Student: The target is a peptide maturation system acyl carrier-related protein from Dorea, possibly one domain of it: MEIEKKLEDIFRYVGIDFGVNEKLRGENLLGIKIGLKARDLLIIYLKIEKMFKIKIPEKAIVNGEFNTYWSILNIIKNEKGIK

The starting binder is a nanobody: QVQLQESGGGLVAAGGSLRLSCAASGNTPFLHLMGWYRQAPGKERELVASIALWVFTSYADSVKGRFTISRDNAKNTVYLAMASLKPEDTAVYYCAAFDPRLVSLDDLDGITYNYWGQGTQVTVSS

In silico complex, binder last:
Amino acid sequence: MEIEKKLEDIFRYVGIDFGVNEKLRGENLLGIKIGLKARDLLIIYLKIEKMFKIKIPEKAIVNGEFNTYWSILNIIKNEKGIK
Amino acid sequence: QVQLQESGGGLVAAGGSLRLSCAASGNTPFLHLMGWYRQAPGKERELVASIALWVFTSYADSVKGRFTISRDNAKNTVYLAMASLKPEDTAVYYCAAFDPRLVSLDDLDGITYNYWGQGTQVTVSS
Repeated sequence: MEIEKKLEDIFRYVGIDFGVNEKLRGENLLGIKIGLKARDLLIIYLKIEKMFKIKIPEKAIVNGEFNTYWSILNIIKNEKGIK
Repeated sequence: QVQLQESGGGLVAAGGSLRLSCAASGNTPFLHLMGWYRQAPGKERELVASIALWVFTSYADSVKGRFTISRDNAKNTVYLAMASLKPEDTAVYYCAAFDPRLVSLDDLDGITYNYWGQGTQVTVSS
């Protein structure tokens, strides 16, 4: 809950409100329905590392796990040691 | 300080191909965003392509399908493969990079590229 709220705030910073449209949480961030750009993903990445005091593994990004609200939430939970 | 050096420009016939390279040197950490800009005479500098976080690319609509940005992290080098070149692609091409450690994340409207190369001329003859 606390992590989800903070992550939603980060996405609101780049113009996406997952509280209003929950169906978008599974959509690819760079896809047509959300339409974020590479720069937006960099912003999200940097804010996550600062907010949650974690380092997102290069492997997670290269393997395609940094691409939806849900997959990013899983990365955060994994790095914080939360099931 | 980071220095960016472009290479690979030149004169090419319409329909041809070029591959631009941009090597980063100096005391360079991983550069989270690198990109290519171009400026034709009398026009504003415009974004052509960018690559963030190893894998995330974006392109200007005018070059989609013809240009490909890529990166060799081991060499701190970014490339722009240009195909199906048109006379309107004629411009000076600039490499740029952003290091987020040089700016405050509280002012992301101020995020701009921190480093720029000197430019390399691309001329496409009709």

How does it sit?

Tutor: Numbering each chain sequentially, its CDR2 loop covers target A38, L41, L42, Y45 and I61. CDR1 touches L42 and Y45, while CDR3 reaches from R39 to K50. All structures and binding effects here are computed, not measured.

Student: Binder A52 rests on target A38, F56 on L30, A38, L41, I61 and F66, and L105 on L46 and K50. Are A52K, F56M and L105I harmful or helpful?

Tutor: Harmful, the predictions say. No reliable pose emerges. Lysine may crowd A38, but the three effects can't be separated.

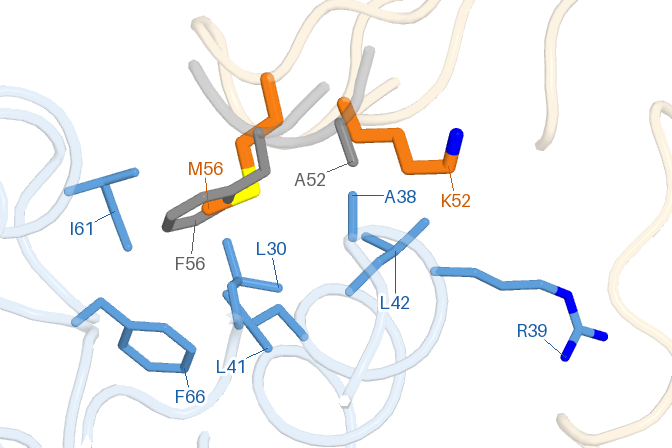
F56M and A52K near target A38, L41 and F66, with old side chains gray, new ones orange and target residues blue. Here and below, any dashes link polar atoms that lie close in one sampled model; only those that persist from model to model count as bonds in the text.

Student: Binder F56 has that greasy patch, and T57 grazes target A38. Would F56Y with T57L bind less well?

Tutor: No, about as well, by prediction. Tyrosine keeps most of the packing and hydrogen-bonds to target F66's backbone, but binder S58 loses its hydrogen bond, perhaps offsetting that. The starting binder remains the working design.

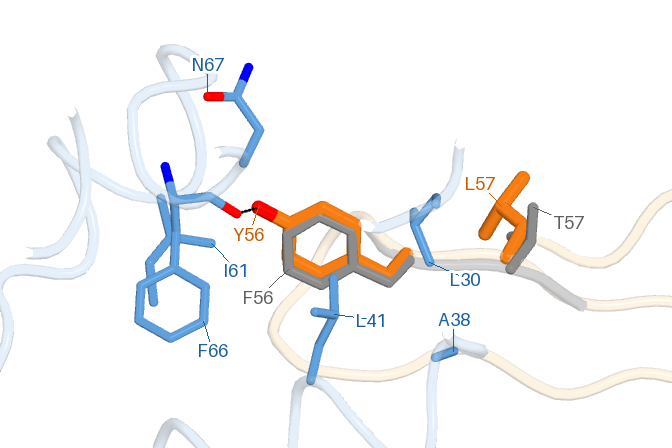
F56Y and T57L near target L30, L41 and F66.

Student: Binder A52 and T57 both border target A38. Would A52N with T57Y help or hurt?

Tutor: Hurt, badly, with no dependable pose predicted. Both side chains grow, possibly beyond the room available.

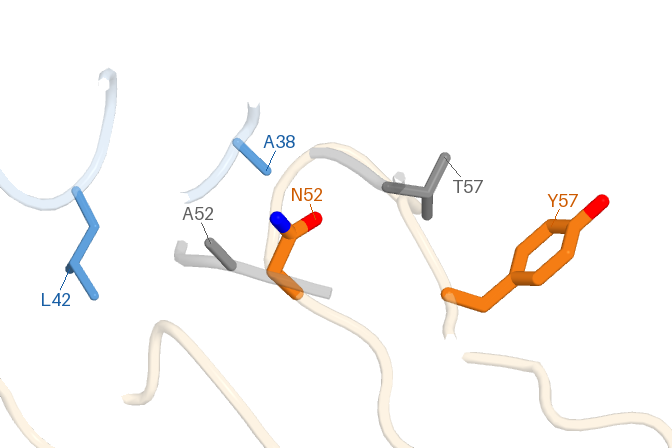
A52N and T57Y near target A38 and L42.

Student: Binder H32 touches target L42 and Y45, while W54 touches I61 and hydrogen-bonds to E58. How does predicted affinity change with H32Y and W54G?

Tutor: It rises, so both enter the working design. Neither new residue makes steady contact, though binder L31 gains target Y45. The contacts don't explain the gain.

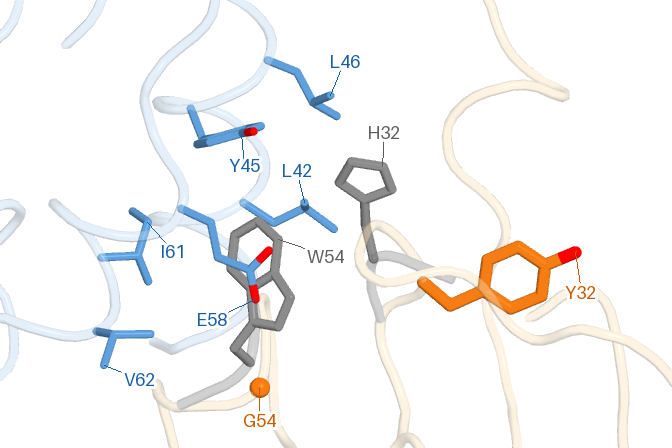
W54G and H32Y near target Y45, E58 and I61.

Student: Binder A52 meets target A38, and D109 in CDR3 hydrogen-bonds to Y13. Is A52M with D109V bad news?

Tutor: Yes, very bad news for predicted binding, and the pose is uncertain. Methionine may be too long, and valine's side chain cannot hydrogen-bond.

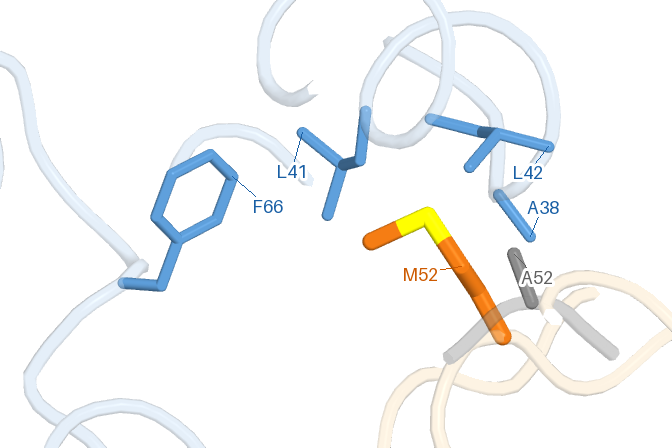
A52M near target A38, L41 and L42.

Student: Binder S50 skims target A38, and F56 covers its patch. With S50L and F56L, is binding tightened or loosened?

Tutor: Greatly loosened, as modelled. Binder L56 retains only target L30 and L41, L50 still just skims A38, and CDR3 loses contacts. Either substitution could be responsible.

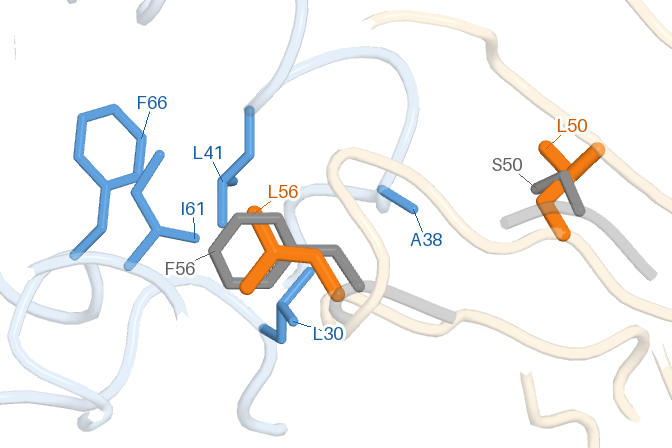
F56L and S50L near target L30, A38 and L41.

Student: Binder L31 touches target Y45 and L46; L105 touches L46, K47 and K50; L108 touches Y13 and I43. Are L31I, L105T and L108K harmful or helpful?

Tutor: Harmful, by prediction. Isoleucine keeps only Y45, and both CDR3 positions let go. Lysine may be unwelcome near the target's positive K47.

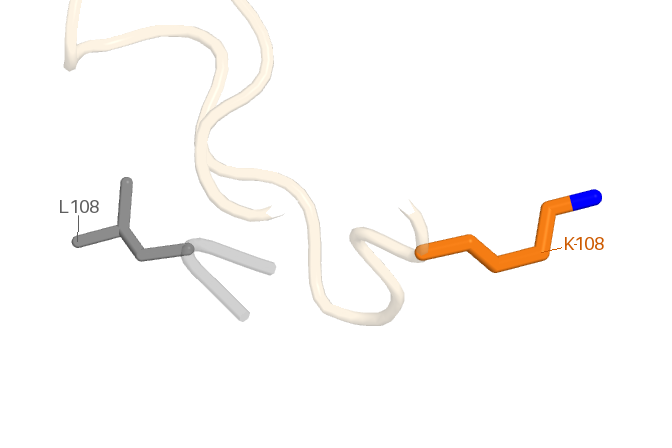
L108K, with the old binder laid onto the new pose and no target residue close enough to draw.

Student: In CDR3, P100 touches target L46, L105 touches L46, K47 and K50, and G110 nothing steadily. Would P100R, L105D and G110R bind less well?

Tutor: No, they are predicted to bind better, and all join the working design. Binder R100 keeps target L46, D105 lies against K50, and R110 stays free. Binder Y32 gains L42 and L46. Aspartate plausibly suits the positive K50, though credit can't be assigned.

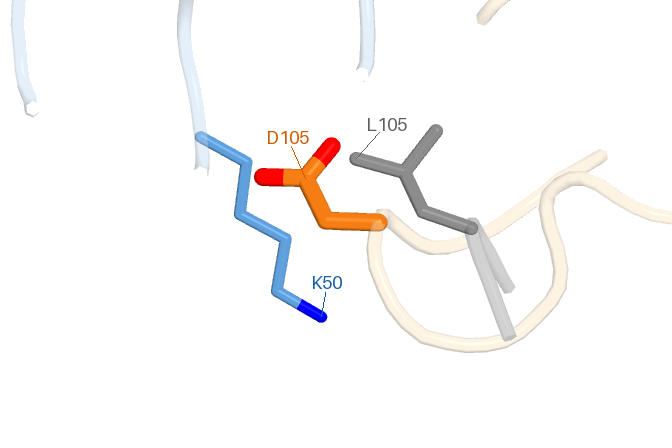
L105D beside target K50, with the old binder laid onto the new pose.

Student: Binder L108 now touches target L46 and K47. I111 lies against R39, L42 and I43, its backbone hydrogen-bonding to R39. Would L108V with I111F help or hurt?

Tutor: Hurt, greatly, in the predictions. Valine loses K47, and phenylalanine keeps the packing but not the hydrogen bond. Its ring may displace the backbone.

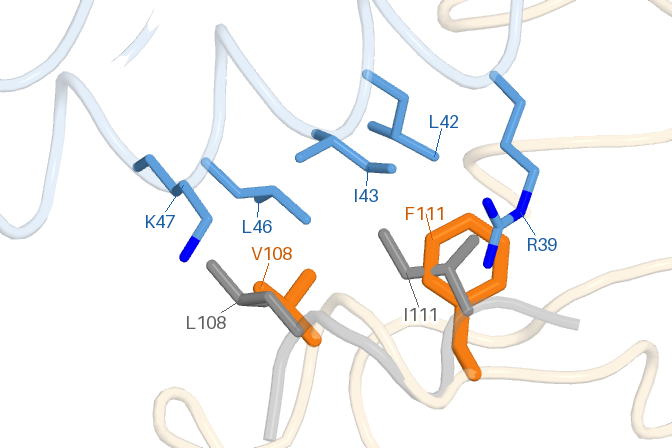
I111F and L108V near target R39, I43 and K47.

Student: Binder L33 leans on target R39, while T57 brushes L30 and A38. What do L33D and T57I do to predicted affinity?

Tutor: It falls sharply. Aspartate meets target L42 instead of pairing with R39, and isoleucine only brushes A38. Putting a charge against leucine is probably costly.

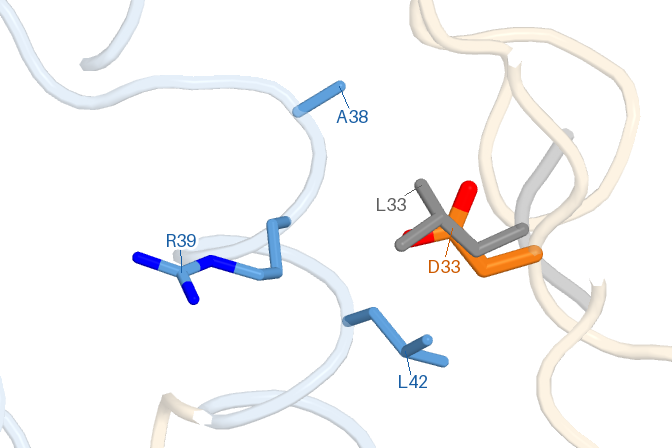
L33D near target A38, R39 and L42.

Student: Binder M34 in CDR1 has no steady contact, and F56 still covers its patch. Is M34L with F56L bad news?

Tutor: No, it's good news for predicted binding, and both enter the working design. L34 stays off the target and L56 keeps only L41, but binder L33 gains target A38 and L53 gains I61. The loops may settle better. F56L also appeared in a poorer design, so its effect may depend on the surrounding substitutions.

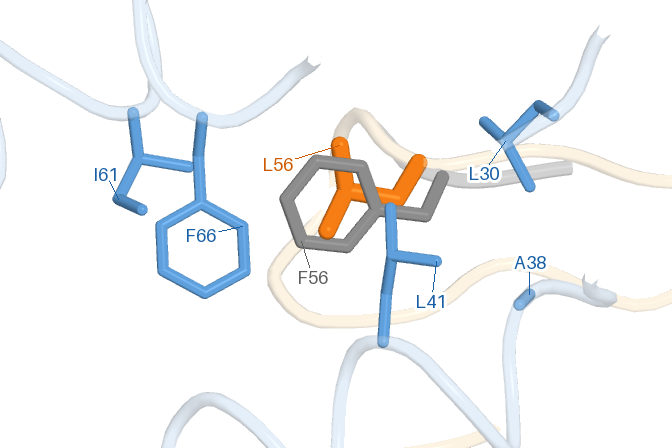
F56L near target L41, I61 and F66.

Student: Binder A52 sits on target A38, and L53 on L42, Y45 and I61. With A52V and L53R, is binding tightened or loosened?

Tutor: Much loosened, by the look of the predictions. Valine adds L42, but arginine trades its packing for a hydrogen bond to Y45, probably a poor exchange on this hydrophobic surface.

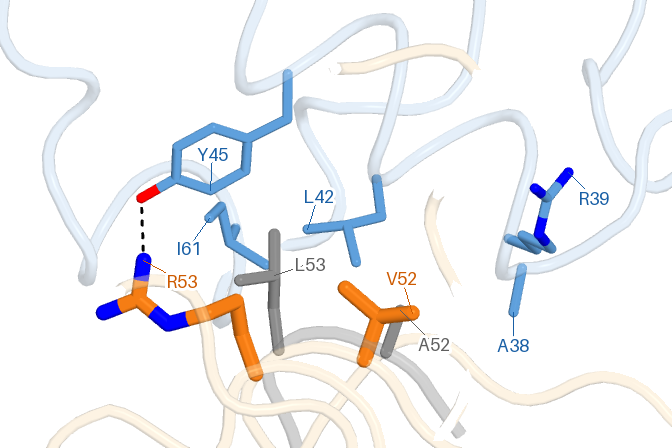
L53R and A52V near target L42, Y45 and I61.

Student: Binder S50 grazes target A38, V55 touches I61, and I111 holds R39, L42 and I43. Are S50K, V55T and I111V harmful or helpful?

Tutor: Very harmful, as computed, with no trustworthy pose. Lysine may crowd A38, while the other two give up hydrophobic surface.

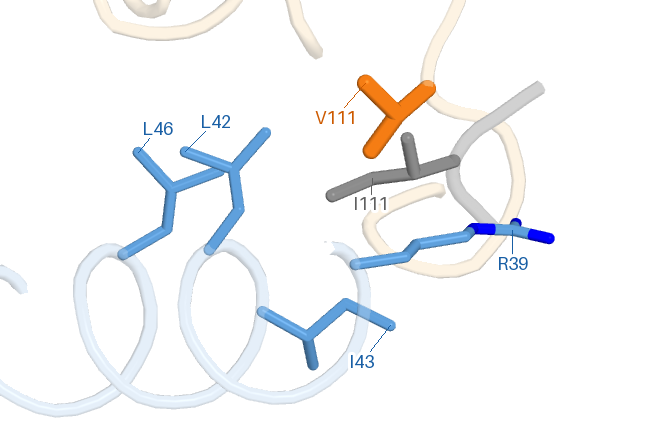
I111V near target R39, L42 and I43.

Student: Binder A52 touches target A38, and L53 touches L42, Y45 and I61. D109 touches Y13, its backbone bonding to R39. Would A52G, L53F and D109E bind less well?

Tutor: Yes, far less well, by prediction. Phenylalanine keeps leucine's partners, but glycine nearly loses A38 and glutamate drops the R39 bond. Those losses may explain it.

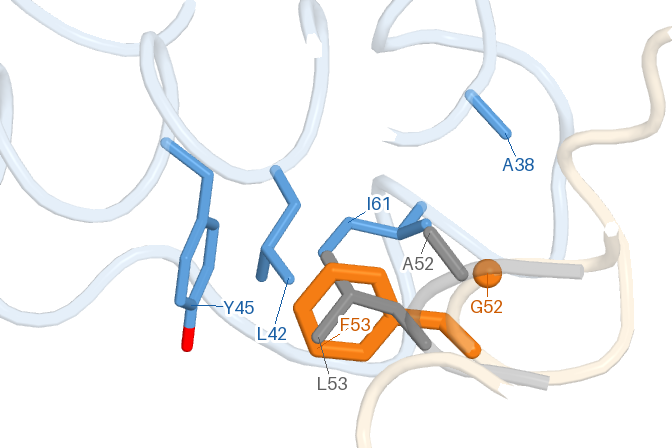
L53F and A52G near target A38, L42 and Y45.

Student: Binder R100 touches target L46, and D106 forms a salt bridge with K50. Would R100W with D106Q help or hurt?

Tutor: Hurt, with a large predicted drop. Tryptophan keeps L46, but glutamine disengages, and binder Y32 and I111 lose some packing. Binder D105 takes over the salt bridge, apparently without making up the loss.

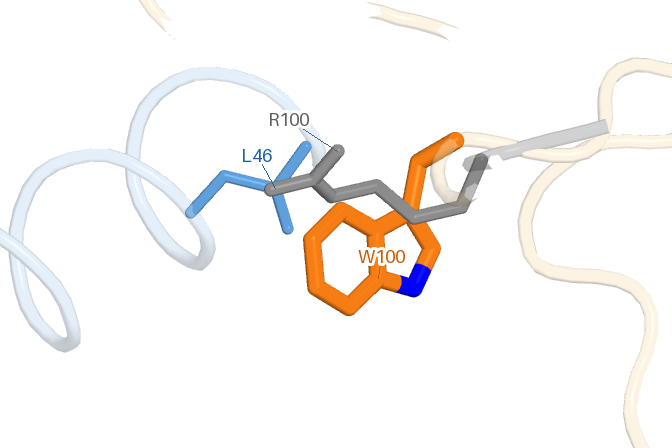
R100W beside target L46.

Student: Binder Y32 covers target L42 and L46, while D109 meets Y13 and R39. How does predicted affinity respond to Y32I and D109M?

Tutor: It falls. M109 keeps both partners and adds a backbone bond to Y13, but isoleucine loses L46, and binder L53 and F98 shed contacts. Thinner hydrophobic coverage is a likely cause.

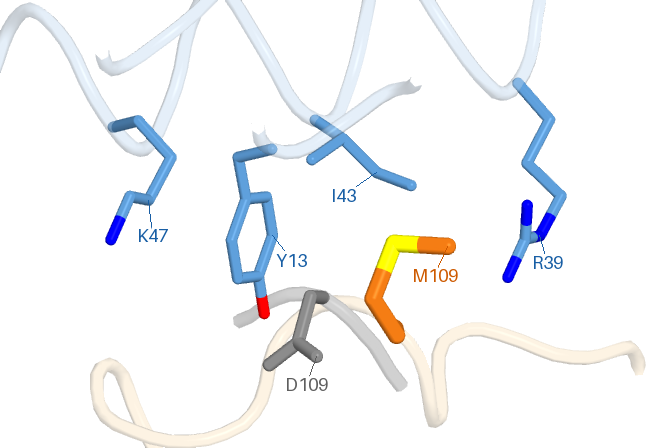
D109M near target Y13 and R39.

Student: Binder L53 touches target L42, Y45 and I61, and D109 touches Y13 and R39. Is L53Y with D109T bad news?

Tutor: Yes, very bad news in the predictions, which give no reliable pose. Tyrosine may fit leucine's place poorly, or threonine may disturb CDR3.

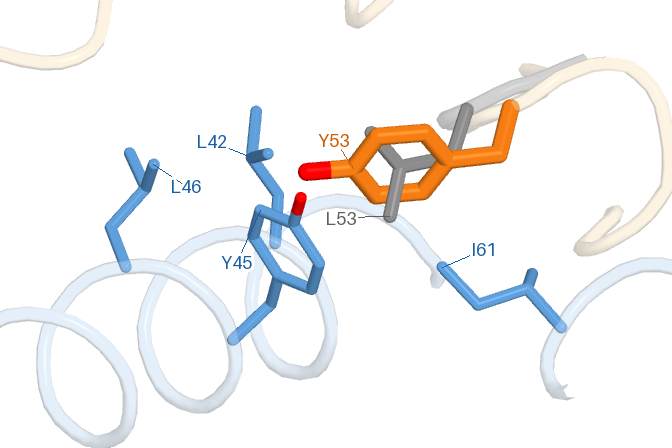
L53Y near target L42, Y45 and I61.

Student: Binder D105 touches target K50 and bonds to it through its backbone, while I111 holds R39, L42 and I43. With D105E and I111L, is binding tightened or loosened?

Tutor: Loosened, as modelled. Glutamate stays against K50 without the hydrogen bond, and leucine loses I43. Charge and greasiness are preserved, so shape probably matters.

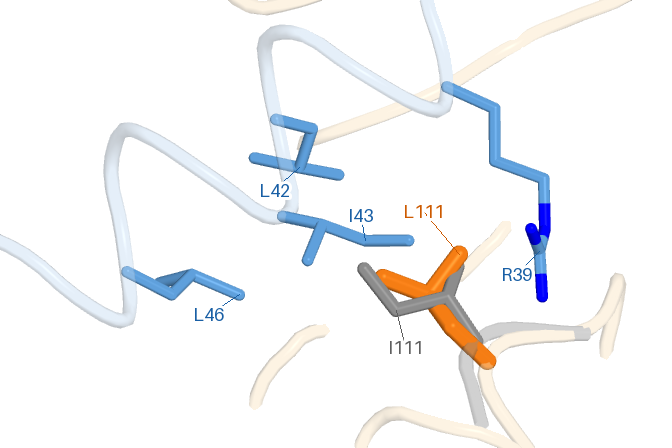
I111L near target R39, L42 and I43.

Student: Which design is best overall?

Tutor: The one carrying H32Y, M34L, W54G, F56L, P100R, L105D and G110R. It is predicted to bind far better than the start, with a confidently modelled interface: QVQLQESGGGLVAAGGSLRLSCAASGNTPFLYLLGWYRQAPGKERELVASIALGVLTSYADSVKGRFTISRDNAKNTVYLAMASLKPEDTAVYYCAAFDRRLVSDDDLDRITYNYWGQGTQVTVSS

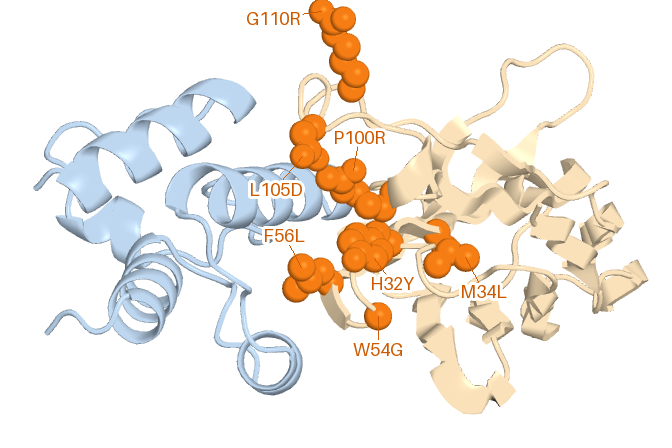
The final complex, target pale blue and binder pale orange, with changed side chains as orange spheres.

Student: What does this target want from a binder?

Tutor: Substitutions always came in groups, so single-position lessons are inferences. The predictions favor hydrophobic cover for target L42, I43, Y45, L46 and I61, supplied by binder Y32, L33, L53, V55, F98, L108 and I111. They favor alanine at binder 52 against target A38, acidic D105 and D106 beside target K50, and backbone hydrogen bonds from binder D109 and I111 to target R39. Binder 54 needs no side chain, and 56 can be leucine or aromatic, depending on context.

They argue against bulk at binder 50 or 52, charge at 33 or 53, and even similar replacements for L53, L108, D109 or I111, since every design altering those was predicted to bind less well.